The starting design is a nanobody that rests all three CDR loops and part of its framework against a PemK/MazF family toxin from a type II toxin-antitoxin system of Carnobacterium maltaromaticum. Every structure and every effect on binding here is computed, and none is measured. Residues are numbered sequentially along each chain, without an antibody numbering scheme.

Target: MYKSKQGDILFINLNPTKGYEQSGIRPVVVVSNDVYNSFSPIRIIAPITNTNREFPLNVKLPDSIKTTGTVICQHIRAVDTEQREATFKEKLPAETLEKILAIVPNLF

Starting nanobody: QVQLQESGGGLVQAGGSLRLSCAASGRISGIIFVAWFRQTPGKEREFVAAILKILNEILYADSVKGRLTISRGNAKNTVSLQMNVLKPDDTAVYYCAAIEGFRSTEFDYWGQGTQVTVSS

The two are predicted to dock like this:
Amino acid sequence: MYKSKQGDILFINLNPTKGYEQSGIRPVVVVSNDVYNSFSPIRIIAPITNTNREFPLNVKLPDSIKTTGTVICQHIRAVDTEQREATFKEKLPAETLEKILAIVPNLF
Amino acid sequence: QVQLQESGGGLVQAGGSLRLSCAASGRISGIIFVAWFRQTPGKEREFVAAILKILNEILYADSVKGRLTISRGNAKNTVSLQMNVLKPDDTAVYYCAAIEGFRSTEFDYWGQGTQVTVSS
């Protein structure tokens, strides 16, 4: 049974959503730390989008990986990745993950 | 520089209730996740319940669902564990633990523990 870890890029079904949240099957990054992840099926995730819209506090994905787009750090949310049948896509490079982890604490 | 102190433990008859409290002091602004664990002699610490403060998510171990309730306490910087319908198997030292930030690879802070004893 796959158990997602910090820095994993997953495909996840974000339906149903409300208002201005991303919807449909989308790539997301797990940002919750692995201590928390070991106790919970819930993950704190940040969505990835390919839109040209400028969001504050975005982190662009490097060209070196298969997933394209930008991580929208201000749209983090808690989701049950098992219930939403999330699937693993790839690991985020450590350098990119560190940029995200530098941003996320400032949202609170 | 964060200190955690548990209180509210004691001796109780099976079927009874206790309310445990975890008080945090020091530089607490970065604490994002607070959990309760319990341990009986000769066994590893067992997860009981937790609250993810930044998104108000609550987690319970399957063994305690419906009997234990974690919440923010009435006192400043406290987290409470209401324990109902207690069973002898709930006898353990209960520990409060906390994670600071998103980069931790282990719980950053632990309390000293409070004994809960449930007599049959």

On the target, a short helix presents Val35, Tyr36 and Phe39, which the binder covers with Phe33, Phe37, Phe47, Leu59, Ile99 and Phe107. The binder's CDR2 reaches from this helix to target strand residues Ile44 and Ala78. In CDR3, Phe102 lies among target Ile44, Val104, Pro105 and Phe108, while Arg103 forms a salt bridge with target Glu98. Each trial makes substitutions in the binder and is compared with the best design so far, the incumbent.

Trial 1 puts leucine in place of Phe33, glutamate in place of Leu52 and leucine in place of Ile54. Per the model, the combination probably enhances recognition of the target. Binder Leu33 still meets target Tyr36, and Glu52 keeps target Tyr36 and Ile44. Leu54 extends from target Phe108 to Ile44, Ile76 and Val104, while binder Phe102 withdraws from much of that patch. Leucine may fit this greasy surface better, but the credit cannot be divided. All three substitutions are carried forward.

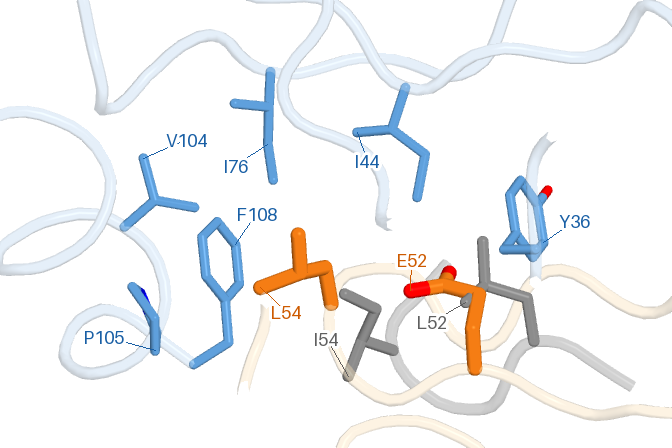
Leucine in place of Ile54 and glutamate in place of Leu52 near target Tyr36, Ile44, Ile76 and Phe108, with old side chains gray, new ones orange and target residues blue. Dashes in these pictures mark polar contacts in a single prediction; the text goes by what most predictions agree on, which may be fewer bonds.

Trial 2, leucine in place of Glu57, is predicted to give a much worse binder. The glutamate lies against target Ala78, whereas the variant cannot be placed reliably on the target. Leucine might seem a natural partner for alanine, and the contacts do not explain the loss.

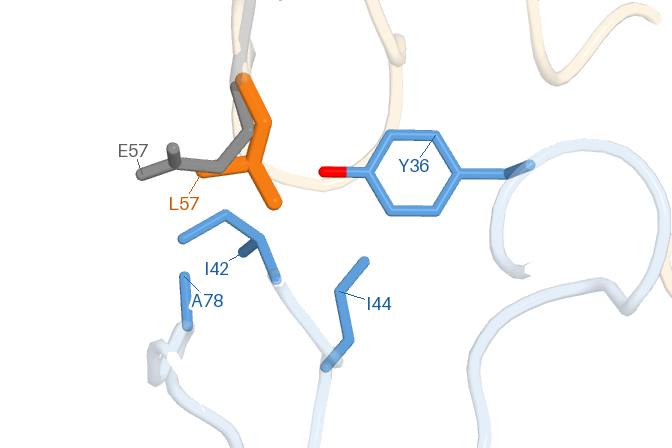
Leucine in place of Glu57, with target Tyr36, Ile42, Ile44 and Ala78.

Trial 3 combines methionine in place of Leu55, leucine in place of Glu57 and tryptophan in place of Phe102. The computed effect on binding, judged against the incumbent, is a large reduction. No trustworthy complex emerges, so we cannot follow the contacts of binder Leu55 with the target's strands or of Phe102 with target Pro105. Since Leu57 alone does comparable harm, we learn little about its companions.

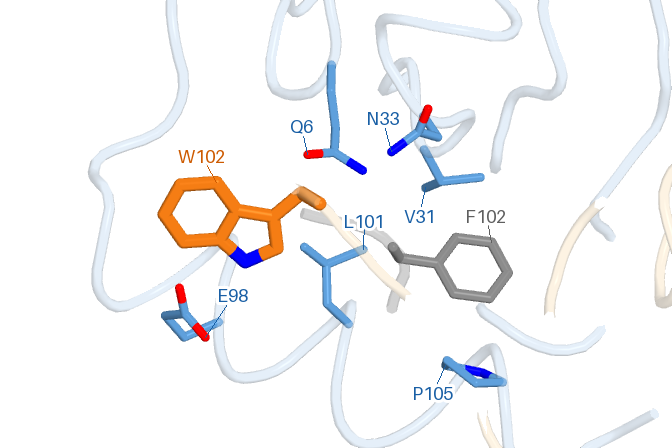
Tryptophan in place of Phe102, overlaid on the earlier pose, with target Gln6, Asn33, Leu101 and Pro105.

Trial 4 looks at methionine in place of Leu55 alone, and the predicted call is reduced binding. Methionine keeps target Ile76, Arg77 and Ala78 but loses Ile44, and neighbouring binder Leu54 lets go of target Ile76 and Val104. New CDR3 contacts apparently do not compensate. Branched leucine may brace this part of CDR2 better than a flexible, unbranched chain.

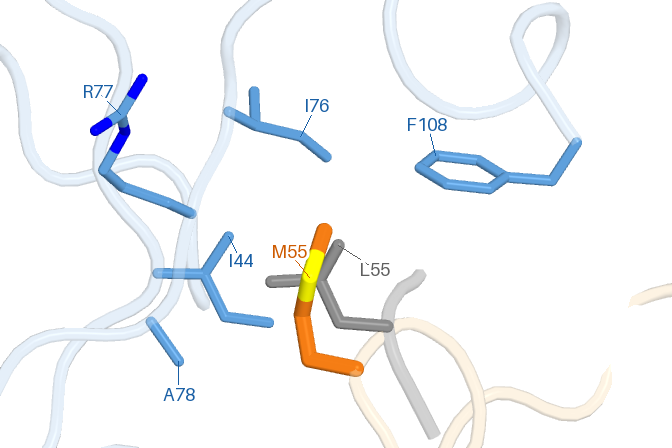
Methionine in place of Leu55, with target Ile44, Ile76, Arg77 and Ala78.

In trial 5, the variant with tryptophan in place of Phe102 is expected to bind more weakly than the incumbent. The backbone hydrogen bond to target Gln6 survives, but the one to Asn33 goes, as does the contact with Pro105. The larger ring seems to fit this site less well.

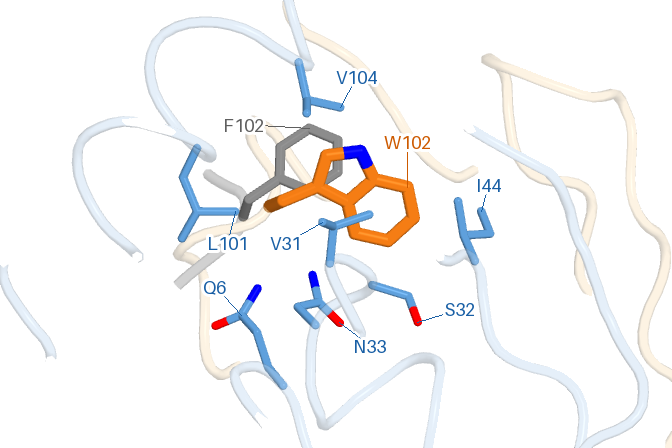
Tryptophan in place of Phe102, with target Gln6, Val31, Asn33 and Val104.

In trial 6, incorporating tyrosine in place of Leu54 is predicted to reduce affinity sharply. Leucine nestles among target Ile44, Ile76, Val104 and Phe108, and with tyrosine the binder finds no dependable position. A rigid ring tipped with a hydroxyl is plausibly too long and too polar for these surroundings.

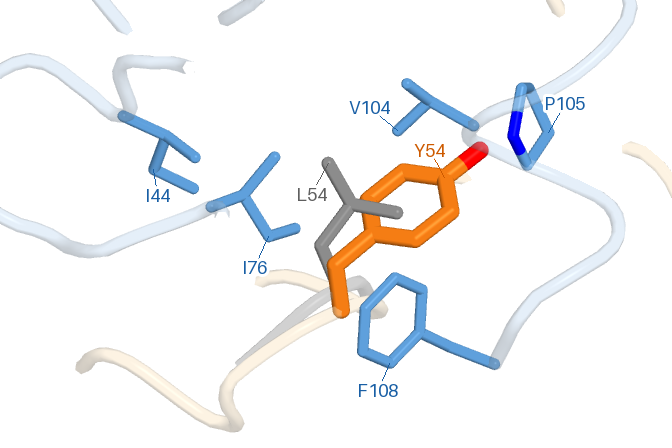
Tyrosine in place of Leu54, overlaid on the earlier pose, with target Ile44, Ile76, Val104 and Phe108.

Trial 7 puts valine in place of Ile99, which per the model probably enhances recognition greatly. Valine touches target Val35 just as isoleucine does, and binder Leu33 now reaches Val35 too. Removing one carbon may let the helix settle closer, although the change in contacts is modest for so large a gain. Val99 joins the incumbent.

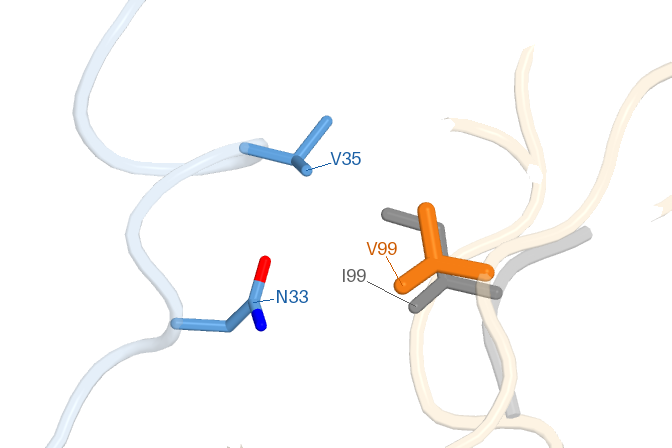
Valine in place of Ile99, with target Asn33 and Val35.

Trial 8 returns to leucine in place of Glu57, now alongside Val99, and the prediction is a worse binder. This time a complex is modelled: leucine keeps the glutamate's contacts with target Tyr36 and Ala78 and adds Ile44, while binder Leu54 and Leu55 pick up target Phe108. Extra hydrophobic contact is evidently no guarantee of improvement. Position 57 may prefer a side chain with some polarity.

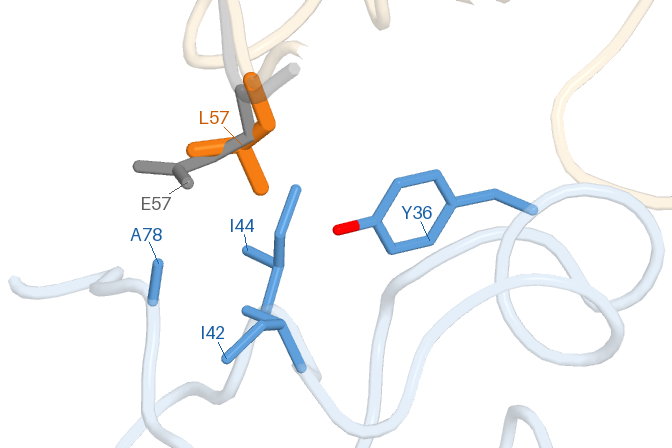
Leucine in place of Glu57, with target Tyr36, Ile42, Ile44 and Ala78.

Trial 9 tests valine in place of Phe107, and its computed effect on binding is roughly neutral. Phenylalanine covers target Val35 and Phe39, whereas valine only grazes Val35. Binder Leu33 and Ala50 take up contact with target Phe39, which may offset the missing ring. With nothing gained, the incumbent keeps Phe107.

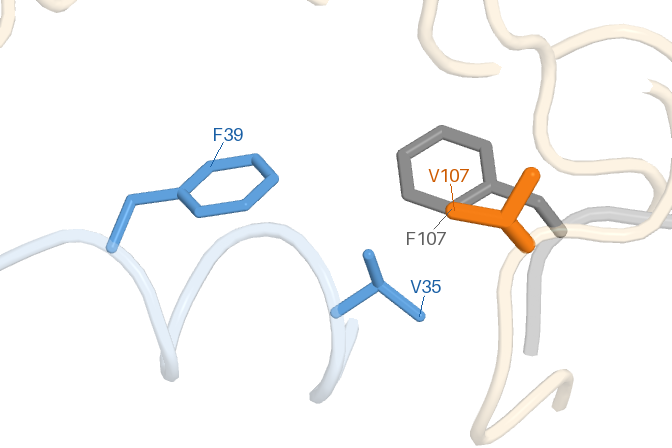
Valine in place of Phe107, with target Val35 and Phe39.

Trial 10 takes aspartate in place of Leu33, leucine in place of Val99 and proline in place of Thr105. The predicted call is greatly reduced binding. Binder Leu33 and Val99 share target Val35, which Thr105 only brushes, and the variant has no credible docked arrangement. A charge against the hydrophobic helix, extra bulk at 99 or a stiffened CDR3 could each be responsible.

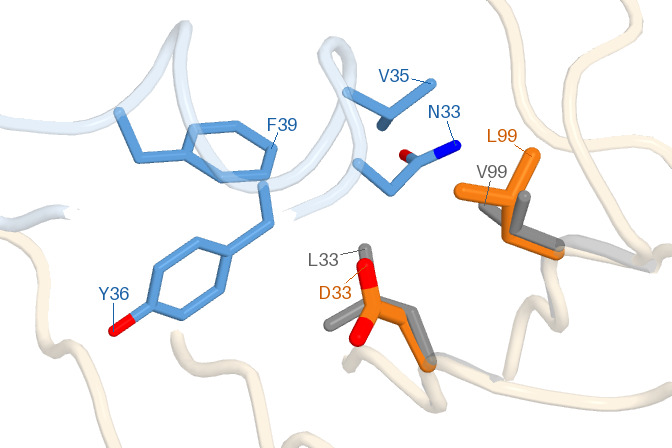
Aspartate in place of Leu33 and leucine in place of Val99, overlaid on the earlier pose, with target Val35, Tyr36 and Phe39.

In trial 11, the variant with proline in place of Ile32, methionine in place of Val99 and valine in place of Phe102 is expected to bind far more weakly than the incumbent. The original residues meet target Asn33, Val35 and Pro105 respectively, and their replacements leave the binder's placement uncertain. Proline restricts the backbone, methionine adds length and valine removes a ring, but we cannot separate these effects.

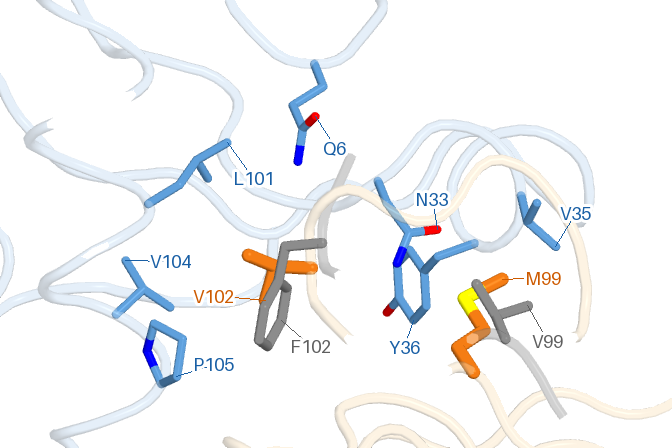
Valine in place of Phe102 and methionine in place of Val99, with target Gln6, Asn33, Val35 and Pro105.

In trial 12, incorporating lysine in place of Phe102 is predicted to cut affinity severely. Yet lysine keeps the backbone hydrogen bonds to target Gln6 and Asn33, still touches Pro105 and adds Leu101. The contacts alone do not explain the outcome. One possibility is the cost of bringing a charge, with no salt-bridge partner, onto a largely nonpolar surface.

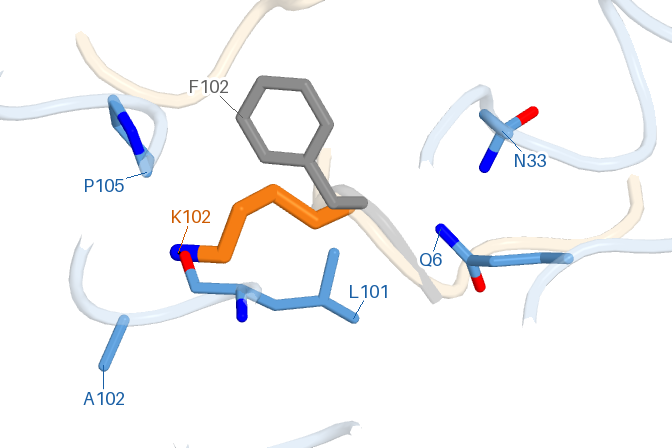
Lysine in place of Phe102, with target Gln6, Asn33, Leu101 and Pro105.

Trial 13 puts phenylalanine in place of Leu59, and per the model this probably impairs recognition severely. The ring retains target Tyr36, Phe39 and Ile42 and adds Ser40. Elsewhere, despite some new contacts, binder Ile32 loses target Asn33, binder Leu33 loses target Val35 and binder Leu54 loses target Ile44. Added bulk here may lever the other loops out of position.

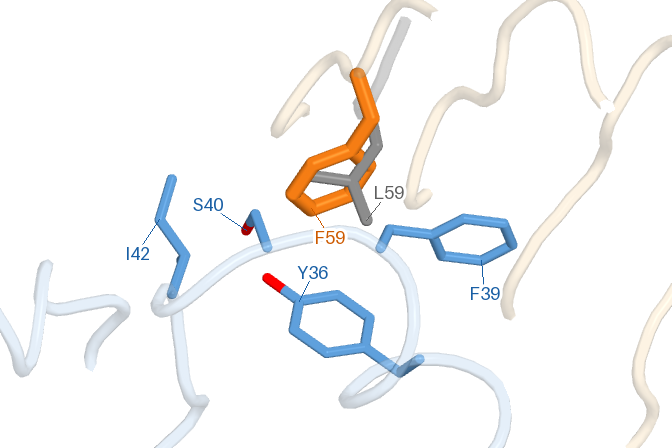
Phenylalanine in place of Leu59, with target Tyr36, Phe39, Ser40 and Ile42.

Trial 14, tryptophan in place of Leu59, is predicted to give a far worse binder. Tryptophan keeps target Tyr36 and Phe39 and hydrogen bonds to Ser40, but gives up Ile42. The binder's CDR1 again loses its hold on target Asn33 and Val35. Both aromatic replacements thus suggest limited room, which a new hydrogen bond does not overcome.

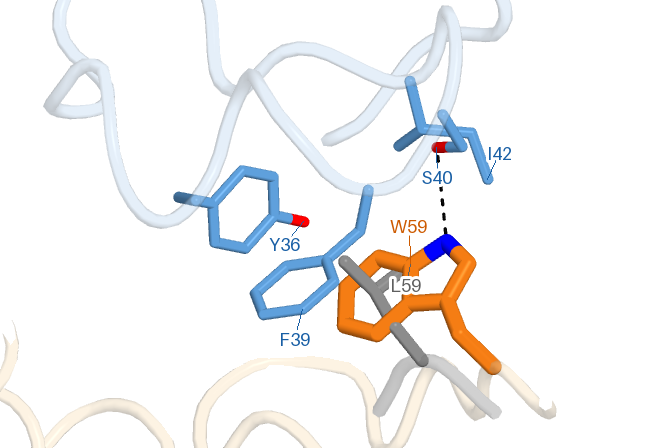
Tryptophan in place of Leu59, with target Tyr36, Phe39, Ser40 and Ile42.

Trial 15 restores leucine in place of Glu52. The computed effect on binding is a large reduction. Glutamate lies against target Tyr36 and Ile44, and without it no convincing complex forms. This isolates one substitution from trial 1 and shows that it matters in the present background. The contacts do not say why, since leucine touches the same residues in the starting design.

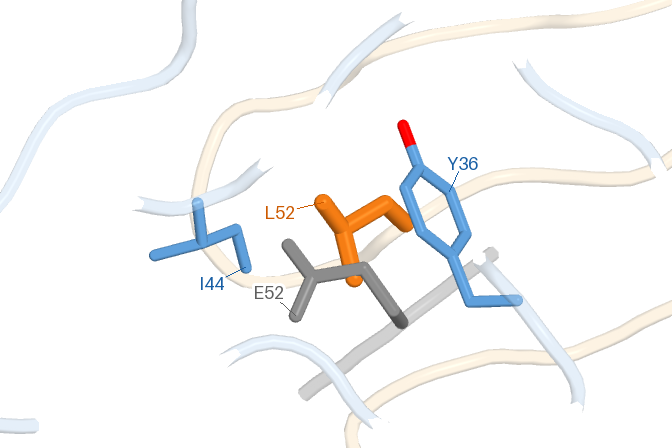
Leucine in place of Glu52, with target Tyr36 and Ile44.

Trial 16 looks at histidine in place of Glu57, and the predicted call is enhanced binding. The binder shifts, and position 57 leaves target Tyr36 and Ala78 for Ser40, Pro41 and Ile42. Binder Leu33 and Ala50 gain target Phe39, while binder Leu54 releases target Ile76. In the new arrangement, binder Glu52 hydrogen bonds to target Tyr36, and binder Phe102 again lies against target Ile44, Val104 and Phe108. A flat, polar ring may suit the serine and proline, though the gain could come from the whole rearrangement. His57 is carried forward.

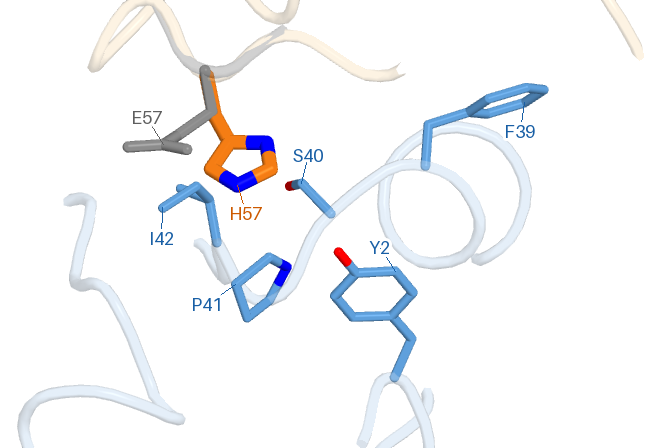
Histidine in place of Glu57, with the old binder overlaid on the new pose, beside target Phe39, Ser40, Pro41 and Ile42.

In trial 17, the variant with tryptophan in place of Phe102, now alongside His57, is expected to bind more weakly than the incumbent. Tryptophan keeps target Gln6 and Pro105 and adds Leu101 and a backbone hydrogen bond to Asn33, but abandons Val31, Ile44, Val104 and Phe108. The binder moves again, undoing contacts that came with His57. As in trial 5, the ring appears too large.

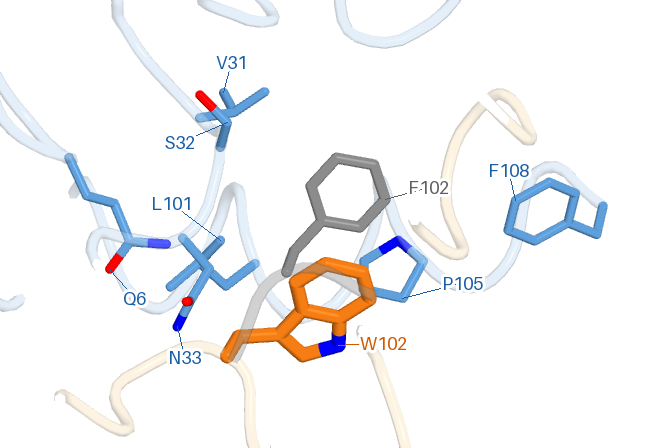
Tryptophan in place of Phe102, with target Gln6, Val31, Leu101, Pro105 and Phe108.

In trial 18, incorporating valine in place of Ile32, leucine in place of Glu52 and glutamate in place of Ser104 is predicted to reduce affinity greatly. In the incumbent, Ile32 and Glu52 both engage target Tyr36, and Ser104 skims target Asn33, Asp34 and Val35. The variant cannot be positioned with any certainty. Leucine cannot make the hydrogen bond to Tyr36, and trial 15 makes it a suspect, but the other substitutions may contribute.

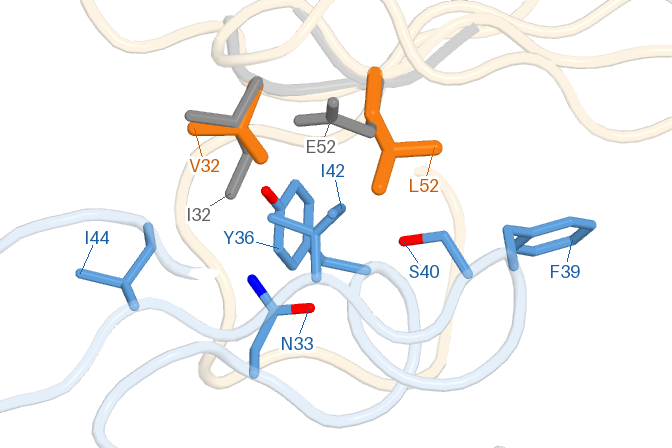
Leucine in place of Glu52 and valine in place of Ile32, overlaid on the earlier pose, with target Tyr36, Phe39 and Ile42.

The best design overall is the one from trial 16, carrying Leu33, Glu52, Leu54, His57 and Val99. Its interface is modelled with confidence, and it is predicted to bind far better than the start.

Final nanobody: QVQLQESGGGLVQAGGSLRLSCAASGRISGIILVAWFRQTPGKEREFVAAIEKLLNHILYADSVKGRLTISRGNAKNTVSLQMNVLKPDDTAVYYCAAVEGFRSTEFDYWGQGTQVTVSS

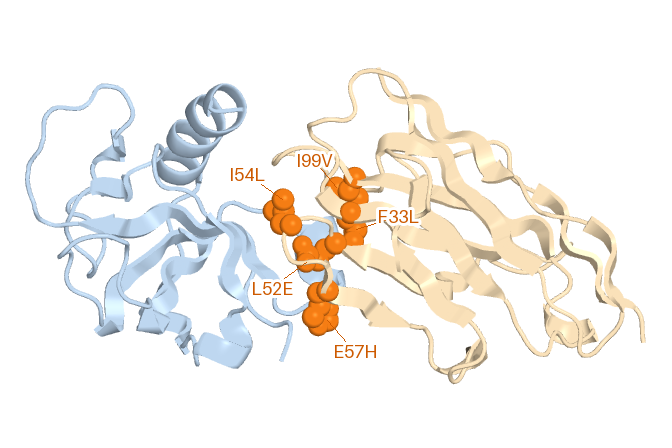
The whole final complex, with the target pale blue, the binder pale orange and side chains that differ from the start as orange spheres.

For this target, the predictions favor closely fitting hydrophobic side chains, with polar ones at selected positions. The target's Val35, Tyr36 and Phe39 helix is best covered by compact residues: valine at binder position 99 and leucine at 59, supported by Ile32, Leu33 and Phe47. Binder Phe107 also touches this helix, but valine serves about as well. Against the target's strands, the predictions favor leucine at binder positions 54 and 55, flanked by Glu52, which hydrogen bonds to target Tyr36, and His57, which meets target Ser40, Pro41 and Ile42.

The patch formed by target Val31, Ile44, Val104, Pro105 and Phe108 is best served by phenylalanine at binder position 102. Beside it, binder Arg103 makes its salt bridge to target Glu98 in both the starting and final designs, though its importance is untested. The predictions disfavor aromatic rings at binder position 59, tyrosine at 54, methionine at 55, leucine at 52 or 57, and tryptophan or lysine at 102. A larger side chain that touches more of this target often gives a worse predicted binder.